# Substitutions in a minibinder against a single Cache domain protein

The target was a single Cache domain-containing protein from Rhodospirillaceae.

Target sequence: MMPTLRTIATAAAVILFSSAPLLADDAQPTAHEVETFVTRMTAHVAAVGTDKAFADFSDQKGPWVKGELYGFCHTLEGISVAHGGNPALLGKNVLGFKDPDGVLINVLVVDKAKGDGKGWVEYKWPNPITKKVAPKRVYVEKVAEKFVCGSGYYVQ

Starting binder sequence: QDEDDFLEFMLSDLEEAFKQYKKGKLTKEQFDSYVSFFEQILEILEGTGNPEKVEKIKERFKKLLKQV

This is the structural model for those sequences.
Amino acid sequence: MMPTLRTIATAAAVILFSSAPLLADDAQPTAHEVETFVTRMTAHVAAVGTDKAFADFSDQKGPWVKGELYGFCHTLEGISVAHGGNPALLGKNVLGFKDPDGVLINVLVVDKAKGDGKGWVEYKWPNPITKKVAPKRVYVEKVAEKFVCGSGYYVQ
Amino acid sequence: QDEDDFLEFMLSDLEEAFKQYKKGKLTKEQFDSYVSFFEQILEILEGTGNPEKVEKIKERFKKLLKQV
Repeated sequence: MMPTLRTIATAAAVILFSSAPLLADDAQPTAHEVETFVTRMTAHVAAVGTDKAFADFSDQKGPWVKGELYGFCHTLEGISVAHGGNPALLGKNVLGFKDPDGVLINVLVVDKAKGDGKGWVEYKWPNPITKKVAPKRVYVEKVAEKFVCGSGYYVQ
Repeated sequence: QDEDDFLEFMLSDLEEAFKQYKKGKLTKEQFDSYVSFFEQILEILEGTGNPEKVEKIKERFKKLLKQV
């Protein structure tokens, strides 16, 4: 008679649950943190107006840039008006940018803003910390009827 | 100045993509997309950076393309 030694199953569940959580200080921003950040960007535009808010978002030494977490905005026609990661883009038409996978980055962003008004998109973009182009999940929101603003986190 | 730093980062990324292409880890089409991405950024920023640094970046880019 084989013993009913199904007690072996008790060991496996406990071990798998002990996986270490990601540390918030050194970890990538979460999707929730990104959504919260974009919500605060929209509220800031409403509070101080577009000129002041876009300057604040673009100030790499200011409170709106926290490592890989930064905001960007452009017009619905694709003119960059705020960029905390790559301020060199300010004033440039970025609508035609196609990432290394062939994604029309800012067409995708503008289409989300014009369609749903807000939501997630994915594309590759330069990471200002690692200095490499990497996959990015980006949350965007239409702002003041004329702009789209967003932020994201880089995927490893 | 910021323009020059961004162009340097993008060119370094393209040079890494070229190494991966030579190792067979990227297809020709994938590598050509990295080239196109760099060209788009160069076209946008070349007139606003330091002309001497931009010319050195362009020369490194041309040298890379001759190896393809």

All structures and effects described here came from computation, and none was measured in an experiment.

## 1. p.Phe6His/p.Asp13Glu

In the binder's first helix, Phe6 lay against target Asn86, Leu89 and Pro126, while Asp13 touched target Val133 and hydrogen-bonded to its backbone. Predicted binding was much weaker than for the starting design, which remained the baseline. The variant could not be placed reliably on the target. Histidine's greater polarity or glutamate's extra length may have been responsible.

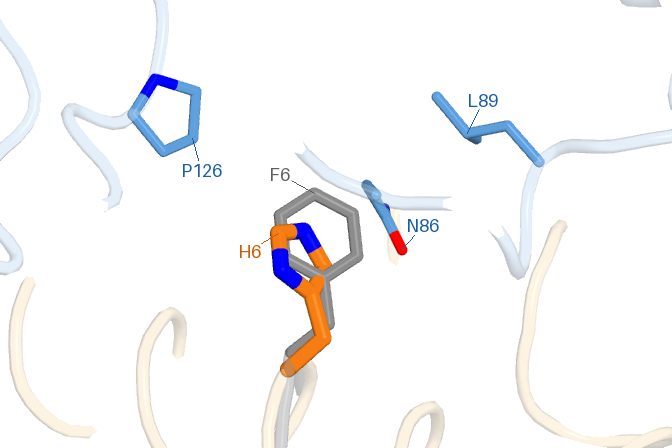
Binder p.Phe6His near target Asn86, Leu89 and Pro126, with the old side chain gray, the new one orange and target residues blue. The close-ups each come from a single predicted structure, whose polar contacts are dashed; some don't hold up in repeat predictions, and the text doesn't count them.

## 2. p.Phe6Lys/p.Leu45Ile

Phe6 was replaced together with Leu45, a second-helix residue that rested on target Ala88. Computed binding went down sharply, with no dependable model of the complex, and the baseline stayed. Lysine probably suited the largely nonpolar surroundings of position 6 poorly, although β-branched isoleucine could also have disturbed its helix.

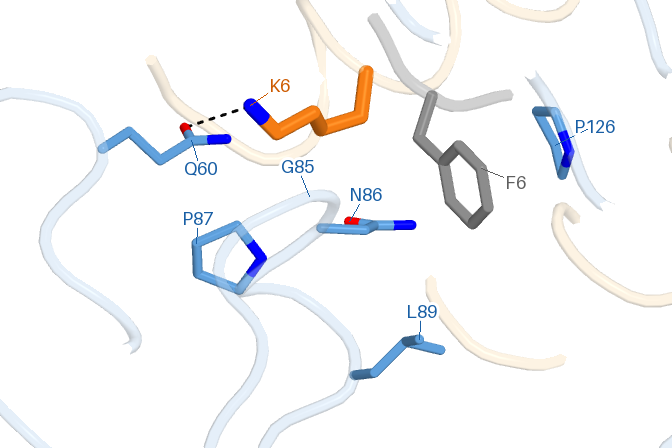
Binder p.Phe6Lys near target Asn86, Leu89 and Pro126.

## 3. p.Glu3Arg

Glu3, near the start of the first helix, touched target Ala88. Predicted binding was reduced, and the substitution was dropped. The binder's placement became uncertain, so contacts offered no explanation. A positive charge may have been unwelcome near a target surface rich in lysines.

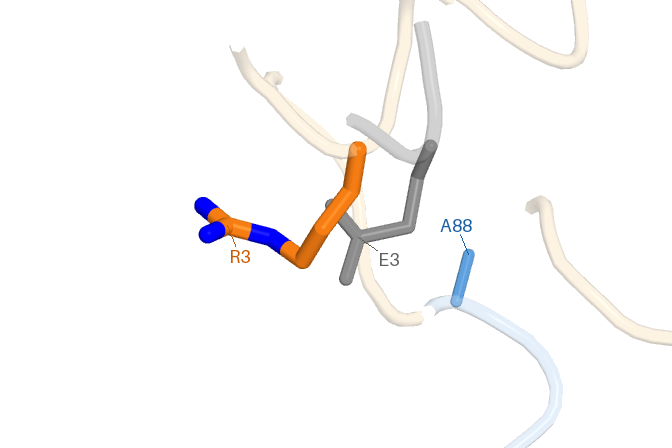
Binder p.Glu3Arg near target Ala88.

## 4. p.Phe9Asp

Phe9, in the first helix, leaned on target Lys131. The predicted effect was strongly positive, and this variant became the baseline. Asp9 kept the contact and added a salt bridge to Lys131, while binder Asp13 traded its packing on target Val133 for Lys132. Pairing the lysine with an opposite charge was the likely benefit.

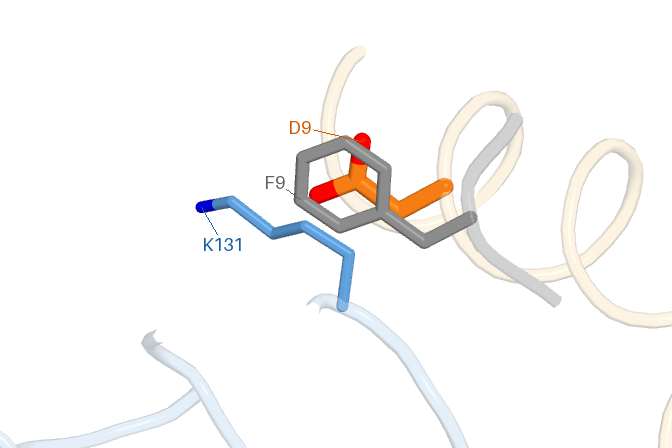
Binder p.Phe9Asp beside target Lys131.

## 5. p.Asp13Asn

Asp13 now touched target Lys132 and still hydrogen-bonded to the Val133 backbone. Predicted binding was essentially unchanged, so the baseline was retained. Asn13 preserved both interactions and also packed against Val133, while binder Ile41 lost touch with target Phe97. A short polar side chain apparently served here with or without a charge.

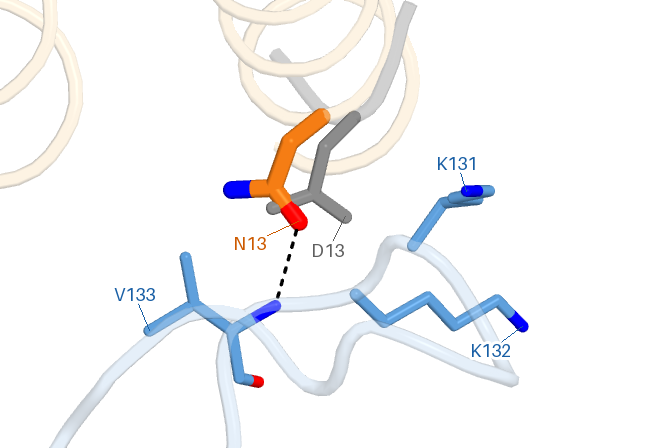
Binder p.Asp13Asn beside target Lys131, Lys132 and Val133.

## 6. p.Ser33Tyr/p.Thr48Gln

Ser33, in the second helix, touched target Pro100 and hydrogen-bonded to its backbone; Thr48, in a binder loop, only grazed target Lys92. Predicted binding was far weaker, and neither substitution was kept.

Tyr33 reached target Asp99, Pro100 and Pro126 and bonded to the Lys98 backbone, and Gln48 hydrogen-bonded to Lys92. However, the binder shifted: its Phe6 and Met10 left target Pro126, and its Asp9 left Lys131. The bulky tyrosine may have forced this move, gaining new contacts at the expense of more useful ones.

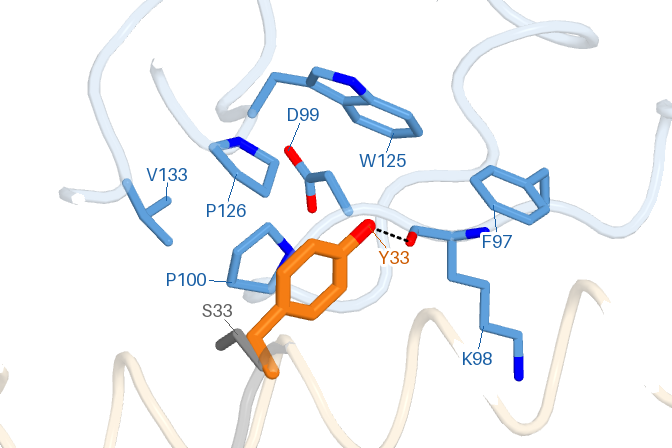
Binder p.Ser33Tyr near target Lys98, Asp99, Pro100 and Pro126, with the earlier binder superimposed on the new pose.

## 7. p.Asp13Asn/p.Ile41Phe

The substitution at Asp13, beside target Lys132 and Val133, was paired with one at Ile41, which touched target Phe97 from the second helix. Predicted binding was improved, making this the new baseline.

Asn13 hydrogen-bonded to the backbones of target Lys131 and Val133, and Phe41 spanned Phe97, Trp125 and Pro126. A few contacts elsewhere were lost, including binder Ser33's hydrogen bond. Since p.Asp13Asn alone had been neutral, the gain probably came from the larger ring covering more hydrophobic surface, perhaps in cooperation with Asn13.

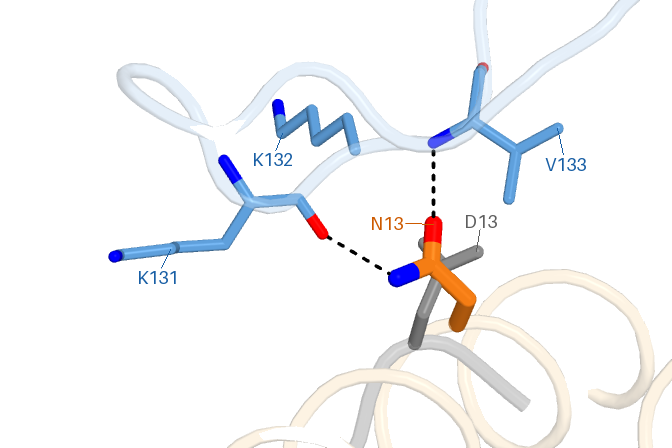
Binder p.Asp13Asn beside target Lys131, Lys132 and Val133.

## 8. p.Ser33Gly/p.Leu45Phe

Ser33 still rested on target Pro100, and Leu45 on target Ala88. Computed binding went up, and both substitutions entered the baseline. Gly33 hardly met Pro100, whereas Phe45 covered Leu89 as well as Ala88. Binder Phe37 also gained contact with target Trp125 and Pro126. Extra nonpolar coverage at 45, extra room at 33, or both could have helped.

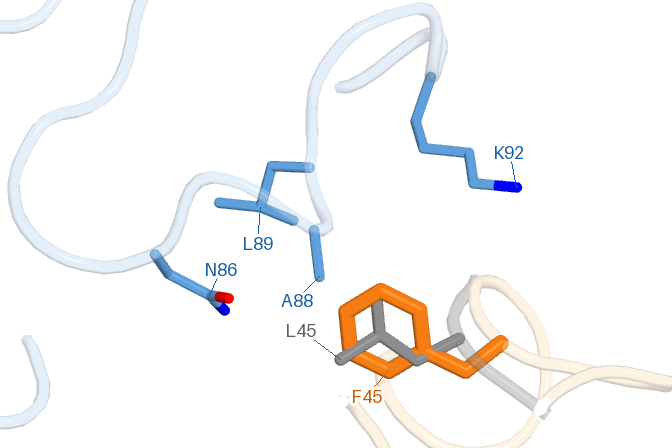
Binder p.Leu45Phe near target Asn86, Ala88, Leu89 and Lys92.

## 9. p.Tyr34His/p.Ile44Leu

In the second helix, Tyr34 contacted target Pro100 and Val133, and Ile44 contacted target Lys92 and Phe97. The predicted effect was neutral, and the baseline stood. His34 kept only Pro100 and Leu44 only Lys92, suggesting that the lost contacts contributed little.

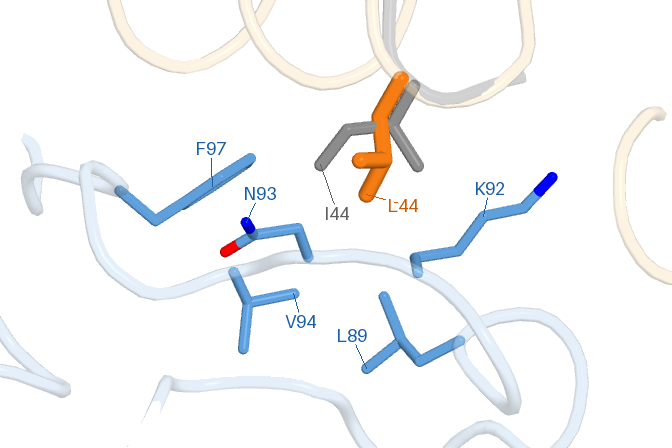
Binder p.Ile44Leu near target Leu89, Lys92 and Phe97.

## 10. p.Gly33Glu/p.Phe45Glu

Gly33 sat at the edge of target Pro100, while Phe45 covered target Ala88 and Leu89. The predicted effect was negative, so the variant was set aside. Glu33 merely brushed the target loop around Asp99 and Pro100, and Glu45 scarcely reached Asn86 and Ala88. Binder Ile44 picked up Ala88 and Leu89, but Phe37 lost target Trp125. Neither carboxylate found a charged partner, which may have left the loss of the ring uncompensated.

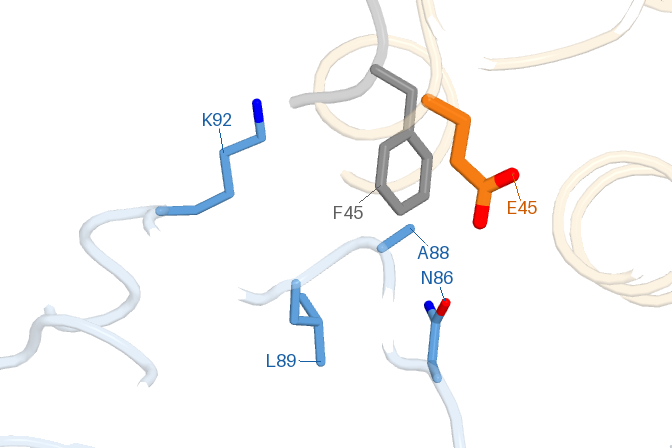
Binder p.Phe45Glu near target Asn86, Ala88, Leu89 and Lys92.

## 11. p.Phe37Ile

Phe37 reached from the second helix to target Phe97, Asp99, Pro100, Trp125, Pro126 and Val133. Predicted binding was greatly reduced, and phenylalanine was retained. Ile37 held only Phe97, Pro100 and Val133, and binder Asn13 lost its bond to the target Lys131 backbone. Hydrophobicity alone seemed insufficient: this site probably needed the breadth of a flat ring.

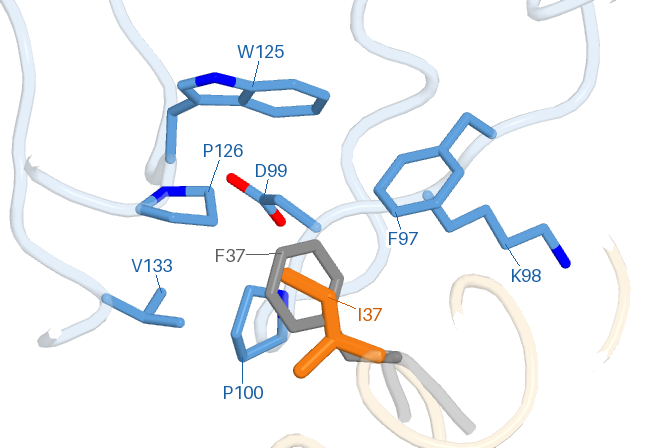
Binder p.Phe37Ile among target Phe97, Asp99, Pro100, Trp125, Pro126 and Val133.

## 12. p.Phe37Lys/p.Phe45Tyr

This variant altered Phe37, amid the target's aromatic and proline residues, and Phe45, over target Ala88 and Leu89. Computed binding went down steeply, and the baseline was kept. No trustworthy binding arrangement emerged. Given the preceding result, a charge in place of the ring at 37 was the likelier cause, though the pair could not establish that.

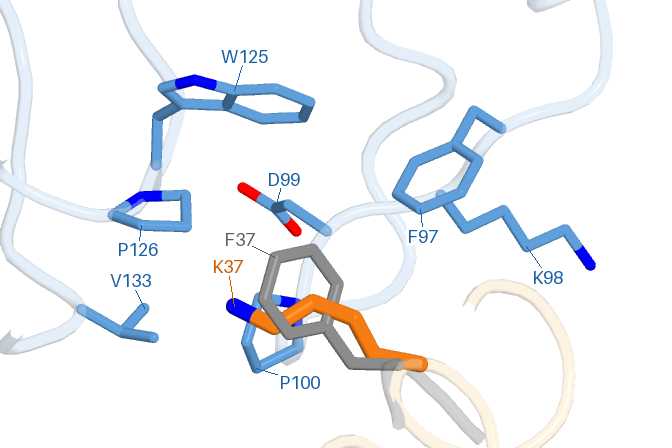
Binder p.Phe37Lys near target Phe97, Pro100, Trp125 and Pro126, with the variant superimposed on the earlier pose.

## 13. p.Met10Gln/p.Ile44Leu

Met10, in the first helix, lay on target Pro126 and Val133, and Ile44 on target Lys92 and Phe97. Predicted binding stayed about level, and neither substitution was adopted. Gln10 retained Pro126 alone, while Leu44 this time kept both partners. Binder Asn13 lost its Lys132 contact and Val133 hydrogen bond, and Phe45 gained Lys92. Both substituted positions appeared tolerant of similarly sized replacements.

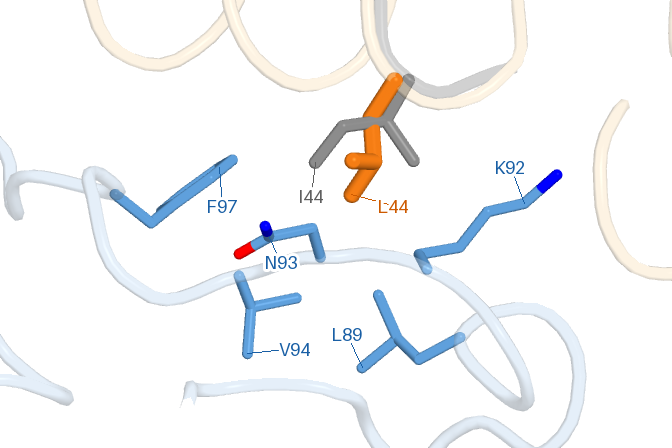
Binder p.Ile44Leu near target Leu89, Lys92 and Phe97.

## 14. p.Glu3Phe/p.Phe41Leu

Glu3 touched target Ala88, and Phe41 sat against target Phe97 and Trp125. Computed binding changed little, leaving the baseline in place. Phe3 only skimmed Ala88, Leu41 kept just Phe97, and binder Phe37 also lost Trp125. The contacts did not explain why this cost so little. Unless Phe3 compensated, the ring at 41 was less necessary in this baseline than variant 7 had suggested.

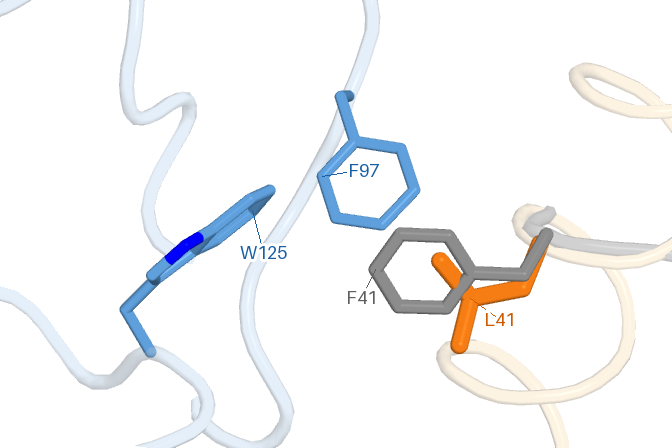
Binder p.Phe41Leu beside target Phe97 and Trp125.

## 15. p.Phe6Gln

Phe6 at this stage contacted target Asn86 and Pro126. Predicted binding was weaker, and the substitution was discarded. Gln6 hydrogen-bonded to Asn86 but no longer reached Pro126. The polar bond apparently could not replace a ring packed against proline, consistent with the earlier histidine and lysine variants.

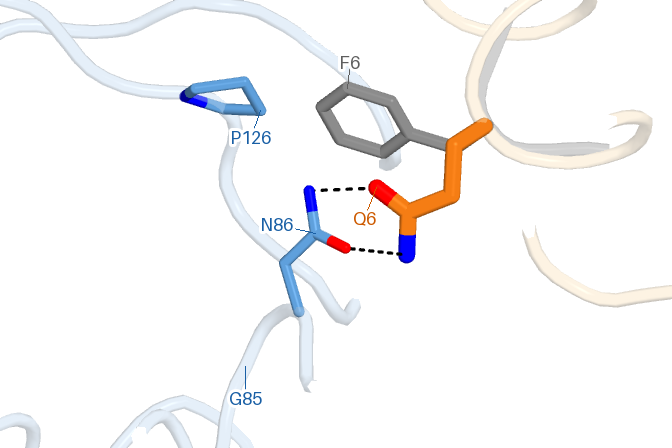
Binder p.Phe6Gln near target Gly85, Asn86 and Pro126.

## 16. p.Gln30Glu/p.Gly33Lys

Gln30 and Gly33, both in the second helix, made only glancing contact with target Pro100. The predicted effect was strongly negative, so the baseline held. Glu30 had no lasting target contact, while Lys33 pressed against Pro100. Binder Phe6 moved from target Pro126 toward Ala88 and Leu89, and a regained salt bridge between binder Asp9 and target Lys131 did not offset the change. Crowding at 33 may have tilted the binder, though Glu30 could also have been repelled by nearby target aspartates.

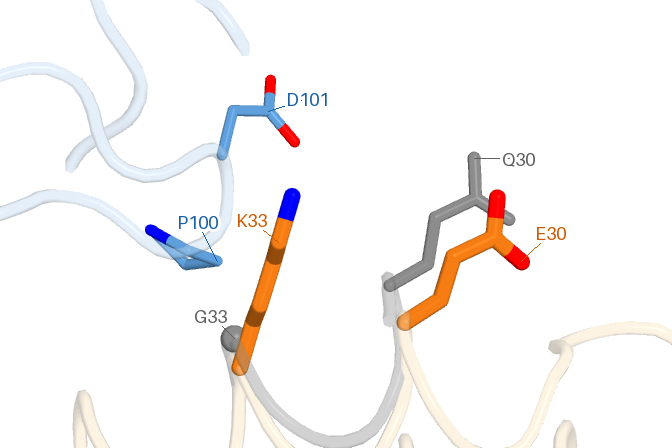
Binder p.Gln30Glu/p.Gly33Lys near target Pro100 and Asp101.

## 17. p.Met10Val/p.Phe45Tyr

Met10 packed against target Pro126 and Val133, and Phe45 against target Ala88 and Leu89. Predicted binding was roughly unchanged, and the baseline was not replaced. Val10 barely reached Pro126, while Tyr45 kept Ala88 and hydrogen-bonded to Asn86. Binder Phe6 gained target Trp125 and Phe41 gained Leu89, but Phe37 lost Phe97 and Val133, so gains and losses may have balanced. Tolerance of Tyr45 here pointed further toward Lys37 as the problem in variant 12.

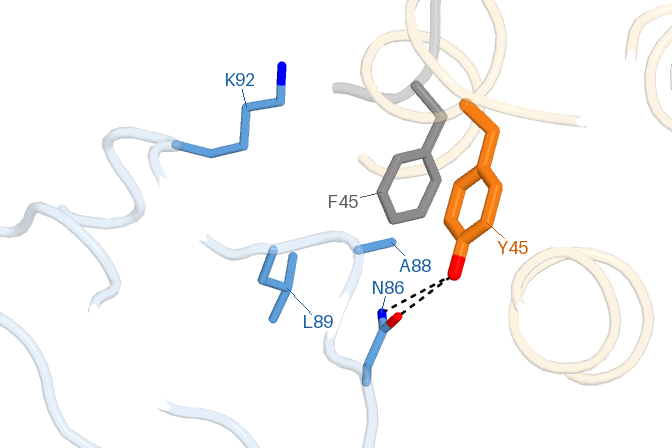
Binder p.Phe45Tyr near target Asn86, Ala88, Leu89 and Lys92.

## 18. p.Phe6Leu/p.Asp9Arg

Phe6 touched target Asn86 and Pro126, and Asp9 lay against target Lys131. Computed binding went down, and both substitutions were left out. Leu6 contacted Asn86, Ala88 and Leu89 but not Pro126, while Arg9 left Lys131 and hydrogen-bonded to Asn86. Charge repulsion from the lysine and loss of the proline contact were both plausible causes.

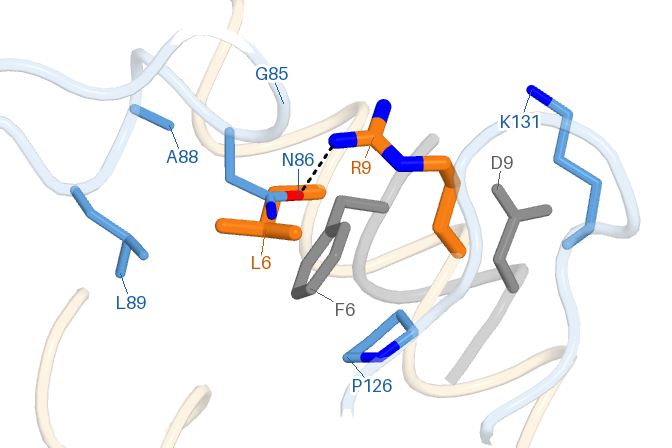
Binder p.Phe6Leu/p.Asp9Arg near target Asn86, Ala88, Leu89, Pro126 and Lys131.

## The best design and what the predictions favored

Variant 8 was the best overall, carrying p.Phe9Asp/p.Asp13Asn/p.Ser33Gly/p.Ile41Phe/p.Leu45Phe. Its predicted binding was much stronger than that of the starting design, and its interface was modelled with confidence.

Final binder sequence: QDEDDFLEDMLSNLEEAFKQYKKGKLTKEQFDGYVSFFEQFLEIFEGTGNPEKVEKIKERFKKLLKQV

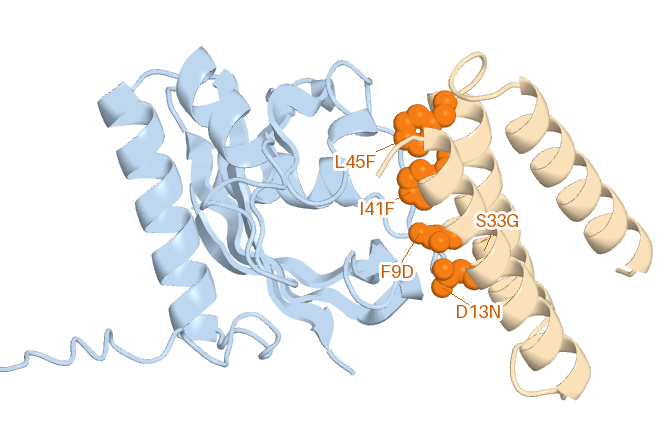
The whole final complex, with the target pale blue, the binder pale orange and side chains that differ from the start shown as orange spheres.

The predictions favored aromatic packing on the target surface formed by Phe97, Pro100, Trp125, Pro126 and Val133. Binder Phe37 was central, and Phe6 against target Pro126 supported it. Large nonpolar side chains also suited binder position 41, near target Phe97 and Trp125, and position 45, over Ala88 and Leu89, although leucine and tyrosine, respectively, were tolerated in paired variants.

Along the target's Lys131–Val133 strand, the models preferred aspartate at binder position 9, the clearest single gain, and a short hydrogen-bonding residue such as asparagine or aspartate at 13. Binder Gln40 bonded to the target Lys98 backbone but was never varied. Positions 10, 34 and 44 accepted the replacements tried.

The predictions argued against losing the rings at binder positions 6 and 37 and against arginine at 3. With less certainty, because the substitutions came in pairs, they also disfavored arginine at 9, glutamate at 45, and long or bulky side chains at 33, where glycine or serine left room for the target's Pro100 loop.